# Antibody substitutions against a Fervidobacterium ACT domain-containing protein

Target, an ACT domain-containing protein from Fervidobacterium: MEFEKLIVSVVNEMTYYLLKNGAHVVSTEIVTLERSFYIVLEARMNVKDEMLTELRKISKIKDHPELRYYSALATSVGNLQDIFIIAPNMKKFEVFEDDNGIKIEIFVER

Starting antibody Fv, with heavy chain (HC) and light chain (LC) each numbered sequentially: VH: QVQLVQSGAEVKKPGASVKVSCKAFGYTFTDYRIHWVRQAPGQGLEWVGWIDPLIDFARYAQKFQGRVTMTRDTSISTAYMELSRLRSDDTAVYYCARKNRGIYIELLSWGQGTMVTVSS VL: DIQMTQSPSSVSASVGDRVTIACQASQYVLNGVNWYQQRPGKAPQLLIYKTSTLHSGVPSRFSGSGSGTDFTLTINSLQPEDFATYYCQQSFLNLLTFGGGTKLEIK

Predicted complex (target, then binder):
């Protein structure tokens, strides 16, 4: 899969995940650079602890990409599979939340 | 106690460049973005951009795209803003500021400001 | 970029007055707005974030409200130290825009 196509797929997966978890507004920006992608997703929703626990697993796999082959998260969390494929290339994955919304920032290098 | 200390005032001619520094104290420098905001005399606040010192990645307001470069030196906890091809309407006080951690980008800690004067 | 239109640009008021400052975004801003106070010769200081939450140490006479595109800062019972310039600020998708400012002057 071409890298740009994988980035778009990751954004699609994250967007679907947010909508499925009750987001009623989702906004996304992808900034393309020569060797990297900066992605920000913002959503208005009630943020639940279960969702935050799932998103923390993605941050863990970013630091330990080998876990994506042995983690139930890779196969079960809202079709969030392609983000684990780009995990070795992620330099940043951050989640910010309060009770009214969530912001997810991703920085990926080729 | 978080503190941001900026370099001293600069006087420049049109067409020159200026580089303003912002040294951070009292926190882990790479954990927080540094924003740059300017204010022309008698005018309002204008956001210039931010730098993420951990990943050396910056975003700029469209007005400054192509003329501004933000960098940092993590070994001395210092962020820099360089503005090139200066014109007289770049005369302003330039502030660095650190955001709070969270979903909202509230600029909590501000440097003392650096006056940059561009005159012929 | 999102434009932030702030009104009025200046207001004259007396100690004890109630003042309301408006800020309008050119499009929906998901994160709401932050408000800053700037005294002459000083760097701006945070007053309110996420539209209505007072920053620590800010007196309760300050309040913020609004949603979508329309936001307000209200100062009840003005004090001498409140004569300053006030700015709203949005941060949608990590790109910031300030309003043009409102200078609050003593009558």
């Amino acid at each position: 899969m071409e890298f740009e196509k994988l980035i778009v797929s990751v954004v699609n997966e994250m967007t679907y995940y947010l909508l499925k978890n009750g987001a009623h507004v989702v906004s996304t920006e992808i900034v393309t650079l020569e060797r990297s992608f900066y992605i920000v997703l913002e959503a208005r929703m009630n943020v639940k602890d279960e969702m935050l626990t799932e998103l923390r697993k993605i941050s863990k796999i970013k630091d330990h990409p080998e876990l994506r082959y042995y983690s139930a998260l890779a196969t079960s969390v809202g079709n969030l599979q392609d983000i684990f494929i780009i995990a070795p290339n992620m330099k940043k994955f951050e989640v910010f939340e309060d009770d009214n919304g969530i912001k997810i920032e991703i920085f990926v290098e080729r | 106690q978080v503190q941001l200390v900026q370099s001293g005032a600069e006087v420049k001619k049109p067409g020159a460049s200026v580089k303003v520094s912002c040294k951070a104290f009292g926190y882990t420098f790479t954990d927080y973005r540094i924003h740059w905001v300017r204010q022309a005399p008698g005018q309002g606040l204008e956001w210039v951009g931010w730098i993420d010192p951990l990943i050396d990645f910056a975003r700029y307001a469209q007005k400054f795209q192509g003329r501004v470069t933000m960098t940092r030196d993590t070994s001395i906890s210092t962020a820099y803003m360089e503005l090139s091809r200066l014109r007289s309407d770049d005369t302003a006080v330039y502030y660095c500021a650190r955001k709070n951690r969270g979903i909202y980008i509230e600029l909590l800690s501000w440097g003392q400001g650096t006056m940059v004067t561009v005159s012929s | 970029d999102i434009q932030m239109t702030q009104s009025p640009s200046s207001v004259s008021a007396s100690v004890g007055d109630r003042v309301t400052i408006a800020c309008q975004a050119s499009q929906y801003v998901l994160n709401g707005v932050n408000w800053y106070q700037q005294r002459p010769g000083k760097a701006p200081q945070l007053l309110i974030y996420k539209t209505s939450t007072l920053h620590s140490g800010v007196p309760s006479r300050f309040s913020g409200s609004g949603s979508g595109t329309d936001f307000t800062l209200t100062i009840n019972s003005l004090q001498p130290e409140d004569f300053a310039t006030y700015y709203c600020q949005q941060s949608f998708l990590n790109l910031l825009t300030f309003g043009g400012g409102t200078k609050l002057e003593i009558k």

All structures and binding effects here are computed predictions, and experiments might show something different.

## The LC loops

Trial 1 makes the substitution LC K50F, in CDR2, and ranks about level with the starting design, our initial baseline. LC Lys50 only grazes target Asp98, whereas the phenylalanine rests against target Asn100. Elsewhere, LC Leu30 gains a backbone hydrogen bond to target Arg44, and HC Ile103 loses its packing against target Ile102. These changes may offset one another, and the baseline keeps its lysine.

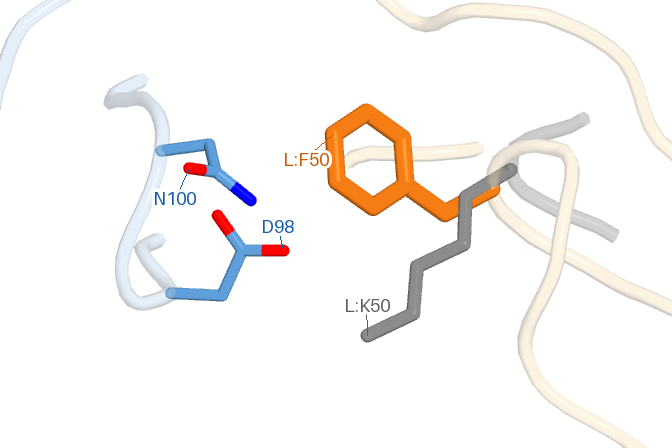
LC K50F near target Asp98 and Asn100, with the old side chain in gray, the new one in orange and target residues in blue. Each close-up shows one of several predicted models, with close polar atoms joined by dashes; the text counts only contacts that most of the models share.

Trial 2, LC L93D in CDR3, is predicted to diminish binding sharply. LC Leu93 lies against target Ser27, Val40 and Glu42 and makes a backbone hydrogen bond to that glutamate. With aspartate, the antibody cannot be placed reliably, so there are no new contacts to read. A plausible cause is a negative charge pressed against a valine and close to target Glu29 and Glu42. Leucine stays.

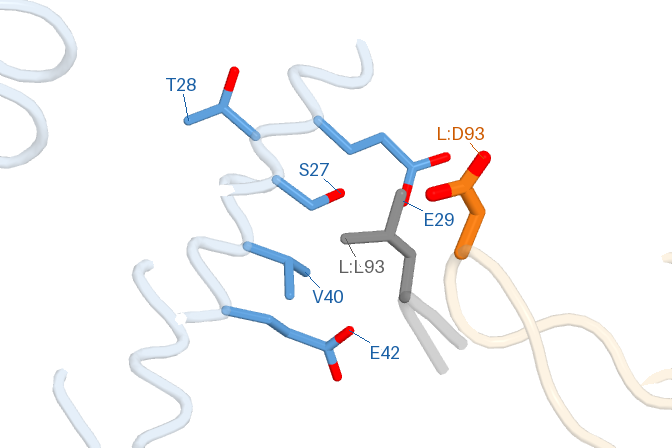
LC L93D with target Ser27, Thr28, Glu29, Val40 and Glu42.

In trial 3, LC K50E ranks lower than the baseline and is dropped. Where the lysine brushes target Asp98, the glutamate sets one negative charge near another. Since neutral phenylalanine is tolerated here, repulsion is a likelier explanation than the loss of the positive charge. The backbone hydrogen bond from LC Leu30 to target Arg44 appears again but does not rescue the design.

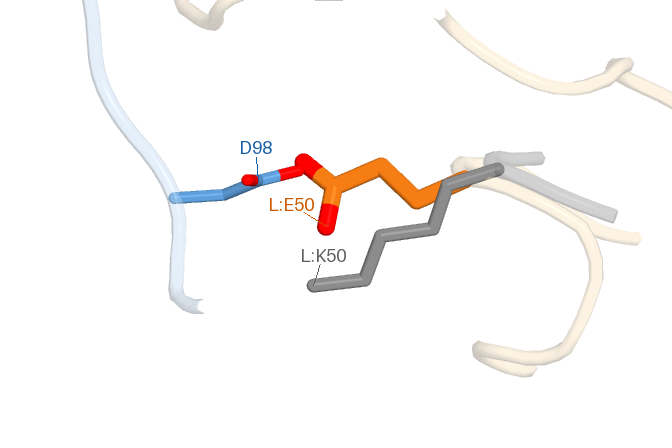
LC K50E beside target Asp98.

Trial 4 combines LC L93H and LC L95Y, both in CDR3, with little change in predicted binding. Histidine keeps the contacts of LC Leu93, extends its packing to target Thr28 and Glu29, and hydrogen-bonds to target Ser27 and Glu29. LC Tyr95, like the leucine it replaces, hardly reaches the target. Meanwhile, HC Arg59 loses its salt bridge to target Glu29, and LC Asn94 stops packing against target Lys103. The new contacts may simply replace old ones, and neither substitution is kept.

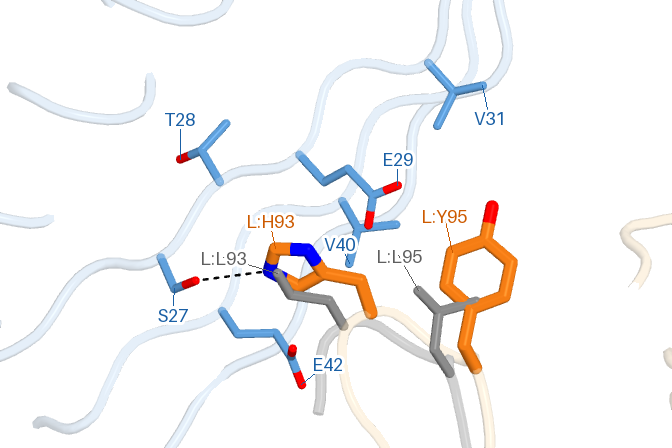
LC L93H and LC L95Y with target Ser27, Thr28, Glu29, Val31, Val40 and Glu42.

Trial 5, LC L93N, ranks alongside the baseline without replacing it. Asparagine keeps the backbone hydrogen bond to target Glu42 but trades the leucine's packing for contact with target Glu29, and LC Asn94 again loses its packing on target Lys103. Compare this with aspartate, which has nearly the same shape: the gap between their outcomes points to charge as the problem in trial 2.

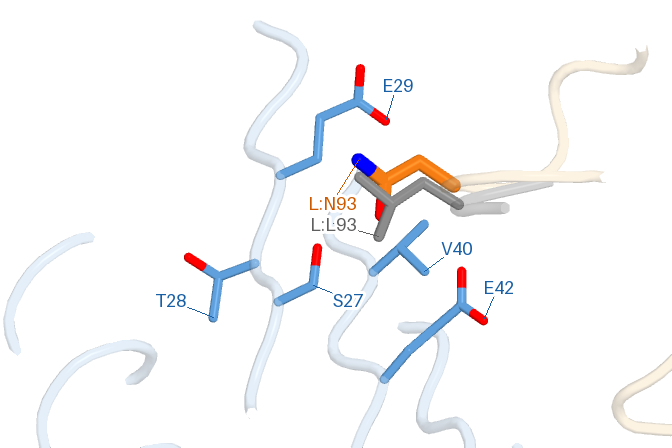
LC L93N among target Ser27, Thr28, Glu29, Val40 and Glu42.

Trial 6 introduces LC N94F, one step along CDR3, and the design ranks far lower. LC Asn94 hydrogen-bonds to target Tyr38, Lys103 and Glu105 and also packs against that lysine. Its small amide can both donate and accept hydrogen bonds, which suits such mixed partners. A bulky phenyl ring offers neither ability, a likely reason that no dependable bound structure emerges. The baseline retains asparagine.

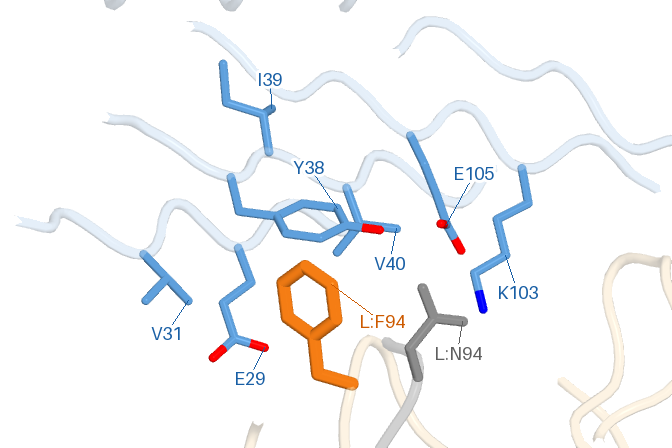
LC N94F with surrounding target residues, including Tyr38, Lys103 and Glu105.

## The HC loops and LC CDR3

Trial 7 pairs HC Y104F with LC L93E, each in its chain's CDR3, and is predicted to diminish binding greatly. In the baseline, HC Tyr104 packs against and hydrogen-bonds to target Asp98, while LC Leu93 covers target Val40 and Glu42. The variant removes the tyrosine's hydroxyl and brings an acid toward that glutamate, but its placement is too uncertain to assign contacts. The aspartate result makes LC Glu93 a suspect, although this trial cannot divide the blame. Both substitutions are discarded.

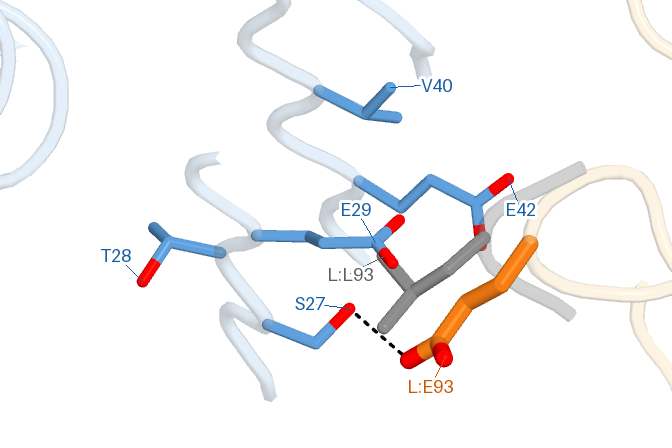
LC L93E with target Ser27, Thr28, Glu29, Val40 and Glu42.

With HC D52P in CDR2 and LC S91R in CDR3, trial 8 ranks far below the baseline. HC Asp52 forms a salt bridge with target Lys92, and LC Ser91 just reaches target Glu42. No trustworthy complex is obtained for the variant. Proline cannot make the salt bridge and may distort the loop, while arginine may be too large for the serine's space. Either could be responsible, and neither is carried forward.

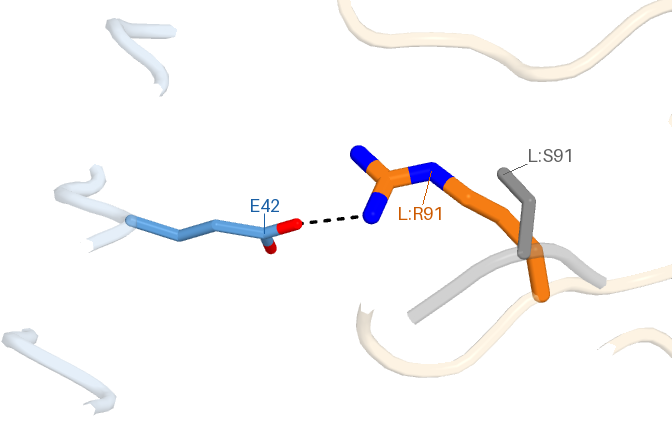
LC S91R near target Glu42.

Trial 9, LC L95I, leaves predicted binding essentially unchanged. The leucine's faint contact with target Glu29 gives way to no consistent contact, and LC Asn94 loses its packing against target Lys103. Together with trial 4, this suggests that LC position 95 contributes little directly. The baseline stands.

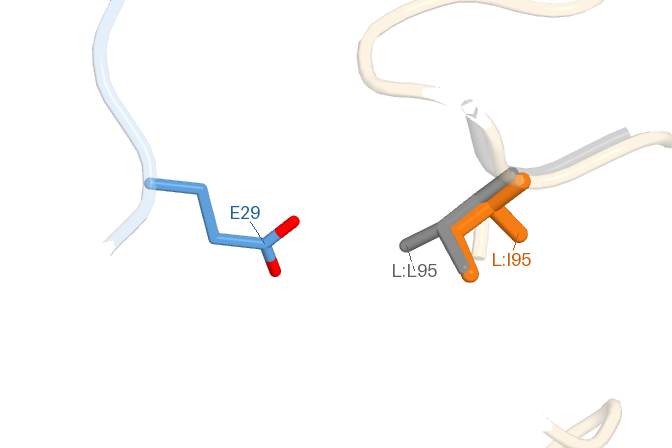
LC L95I near target Glu29.

In trial 10, HC F57Y in CDR2 makes no appreciable difference to the ranking. Both rings nestle against target Leu33, Tyr38 and Phe107, a largely hydrophobic patch that seems indifferent to the added hydroxyl. The backbone hydrogen bond between LC Leu30 and target Arg44 turns up once more without evident benefit. Phenylalanine remains.

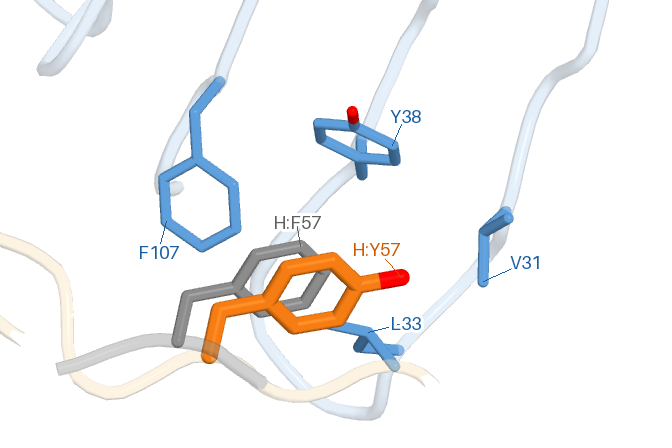
HC F57Y with target Val31, Leu33, Tyr38 and Phe107.

## Around target Ser27 and Glu42

Trial 11 makes LC F92K, in CDR3, and is predicted to boost binding. The phenylalanine packs against target Ser27, whereas the lysine only skims target Ser27 and Glu42, so direct contacts do not explain the gain. A flexible, positive side chain may suit this polar, acidic neighborhood better than a hydrophobic ring, since electrostatic attraction does not require a salt bridge. This design becomes the baseline.

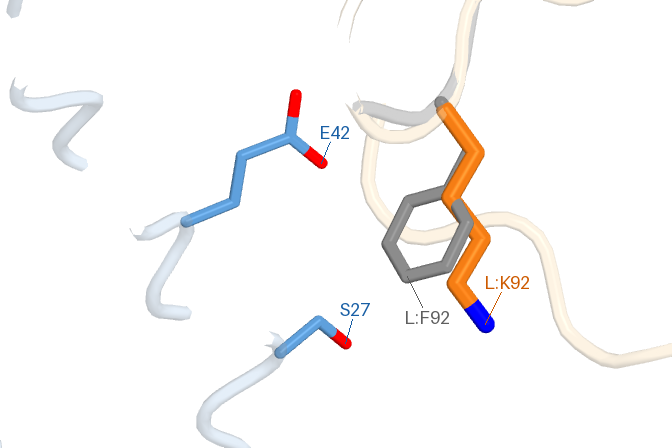
LC F92K beside target Ser27 and Glu42.

Trial 12, LC L93T, ranks lower than the new baseline. Threonine keeps the packing on target Val40 and the backbone hydrogen bond to target Glu42. It gives up packing on target Ser27 and Glu42, and instead touches and hydrogen-bonds to target Glu29.

Contacts also shift around target Lys103, which loses packing from HC Ile103 and LC Asn94 and now lies near the like-charged HC Lys99. That may outweigh its new backbone hydrogen bond with HC Gly102 and the new packing of HC Arg101 on target Phe96. Asparagine is tolerated on the earlier baseline, so threonine's branching close to the backbone is a likelier cause than polarity alone. Leucine is retained.

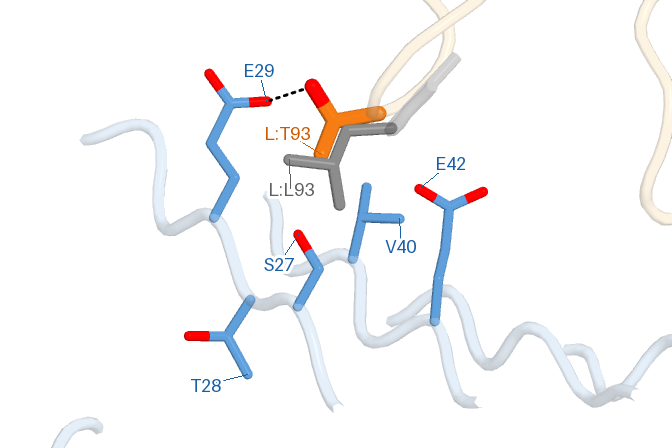
LC L93T with target Ser27, Thr28, Glu29, Val40 and Glu42.

## From target Lys92 to Phe107, and the neighboring LC contacts

Trial 13 joins HC I55D and HC F57W in CDR2, a pair predicted to diminish binding. HC Ile55 packs against target Phe107, and aspartate exchanges that contact for a salt bridge with target Lys92. Tryptophan keeps the partners of HC Phe57, namely target Leu33, Tyr38 and Phe107. The salt bridge may not repay the lost hydrophobic contact, though a cost from the larger ring cannot be excluded. The baseline is unchanged.

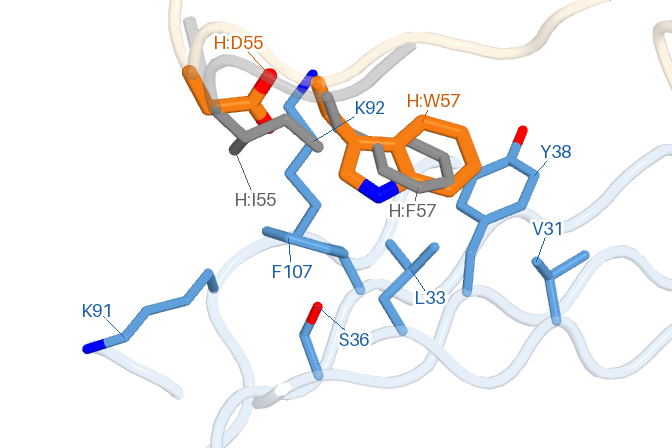
HC I55D and HC F57W with target residues including Leu33, Tyr38, Lys92 and Phe107.

Trial 14 brings together HC L54D in CDR2 and HC Y104A in CDR3, and it ranks higher. HC position 54 makes only glancing contact with target Lys92 before and after, although aspartate offers a complementary charge. Alanine gives up the tyrosine's hydrogen bond and packing with target Asp98, while neighboring HC Ile103 gains packing against target Glu97 and Asp98. HC Arg33 also no longer sits close to the like-charged target Lys92. Better charge balance, more room for the isoleucine, or both could account for the result. The two substitutions enter the baseline together.

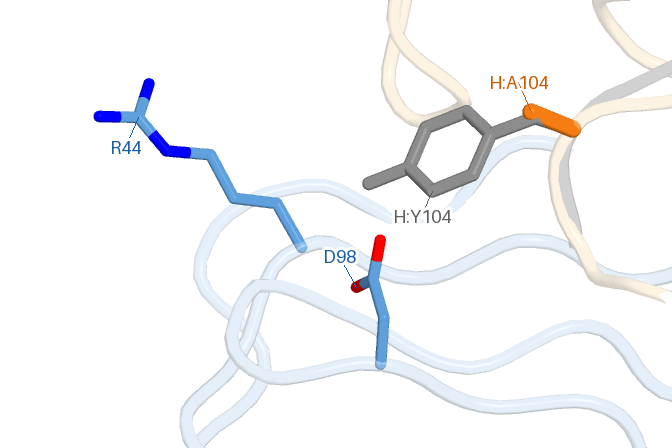
HC Y104A with target Arg44 and Asp98.

In trial 15, HC I103G in CDR3 and LC L30I in CDR1 leave the ranking about where it is. Glycine loses the isoleucine's broad packing on target Phe96, Glu97, Asp98, Ile102 and Lys103 but keeps the backbone hydrogen bond to that lysine. LC Ile30 holds the leucine's contacts with target Glu42, Ala43 and Arg44 and adds target Asn100, Gly101 and Ile102. HC Phe57 also reaches target Val31, and LC Ser91 gains a backbone hydrogen bond to target Lys103. Gains may be masking a loss, so this does not show that HC Ile103 is dispensable. Neither substitution is adopted.

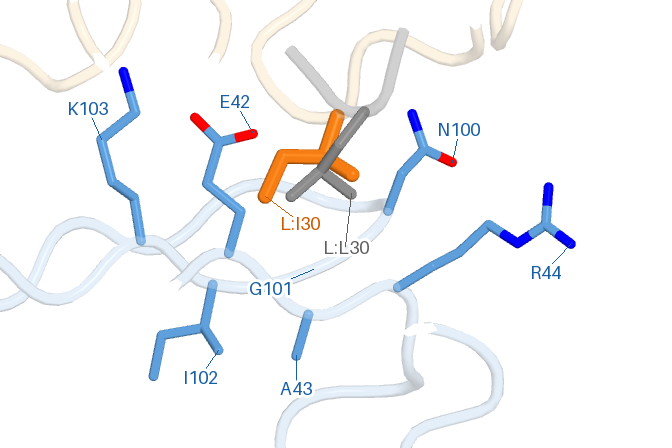
LC L30I with target Glu42 through Arg44 and Asn100 through Lys103.

Trial 16 combines HC D52Q with LC L93K, and predicted binding diminishes steeply. Glutamine loses the salt bridge to target Lys92 and only brushes that residue and target Glu94. LC Lys93 keeps the backbone hydrogen bond to target Glu42 but leaves the leucine's packing site for target Glu29. Elsewhere, HC Arg59 gains contact with target Tyr38 and LC Leu30 loses target Ala43. Asparagine at LC position 93 makes a similar shift without penalty, so the missing salt bridge or the lysine's length and charge are the likelier causes. The pair is set aside.

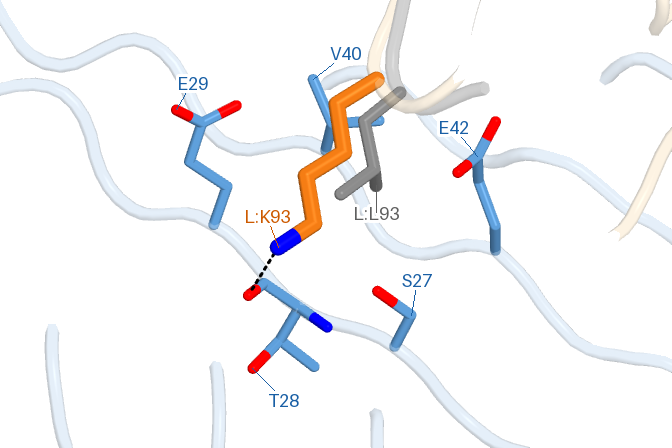
LC L93K with target Ser27, Thr28, Glu29, Val40 and Glu42.

## The whole interface

The best design is that of trial 14, carrying LC F92K, HC L54D and HC Y104A. It ranks far higher than the starting design, and its interface is predicted with moderate confidence.

Final sequence: VH: QVQLVQSGAEVKKPGASVKVSCKAFGYTFTDYRIHWVRQAPGQGLEWVGWIDPDIDFARYAQKFQGRVTMTRDTSISTAYMELSRLRSDDTAVYYCARKNRGIAIELLSWGQGTMVTVSS VL: DIQMTQSPSSVSASVGDRVTIACQASQYVLNGVNWYQQRPGKAPQLLIYKTSTLHSGVPSRFSGSGSGTDFTLTINSLQPEDFATYYCQQSKLNLLTFGGGTKLEIK

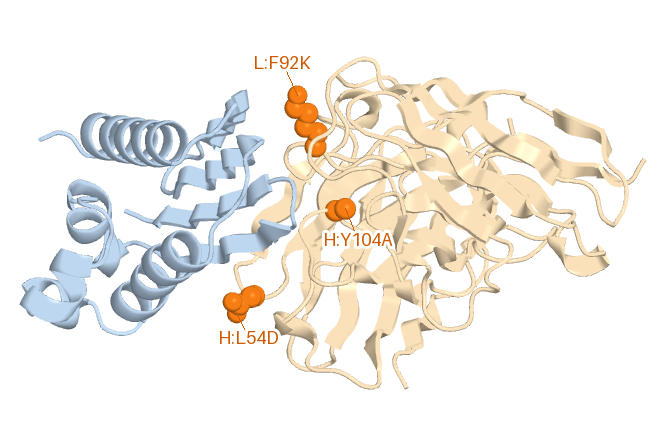
The final complex, with the target in pale blue, the antibody in pale orange and side chains that differ from the start as orange spheres.

The predictions favor a binder that matches the charges on the target's strands and covers the hydrophobic patches among them. In the final model, HC Arg33, Arg59 and Arg101 pair with target Glu105, Glu29 and Glu94, respectively, and HC Asp52 pairs with target Lys92. HC Trp50, Ile55 and Phe57 supply nonpolar surface over target Leu33, Tyr38 and Phe107, with tyrosine an acceptable alternative at HC position 57. HC Ile103 packs between target Phe96 and Lys103.

On the LC, they favor a small hydrogen-bonding amide at position 94 and leucine at position 93, where asparagine and, in a paired trial, histidine are tolerated. An aliphatic side chain at LC position 30 covers target Glu42 through Arg44, and LC Asn31 hydrogen-bonds to that glutamate. Away from these close contacts, lysine is preferred to phenylalanine at LC position 92, and HC Asp54 and Ala104 are favored as a pair.

The predictions argue against an acid at LC position 50 or 93, threonine at LC position 93, and phenylalanine at LC position 94. Replacing HC Asp52 or Ile55, or putting lysine at LC position 93, also looks risky, though that evidence comes only from paired substitutions. Extra contacts alone do not reliably raise the ranking, and both predicted gains leave the salt bridges and LC Leu93 and Asn94 in place.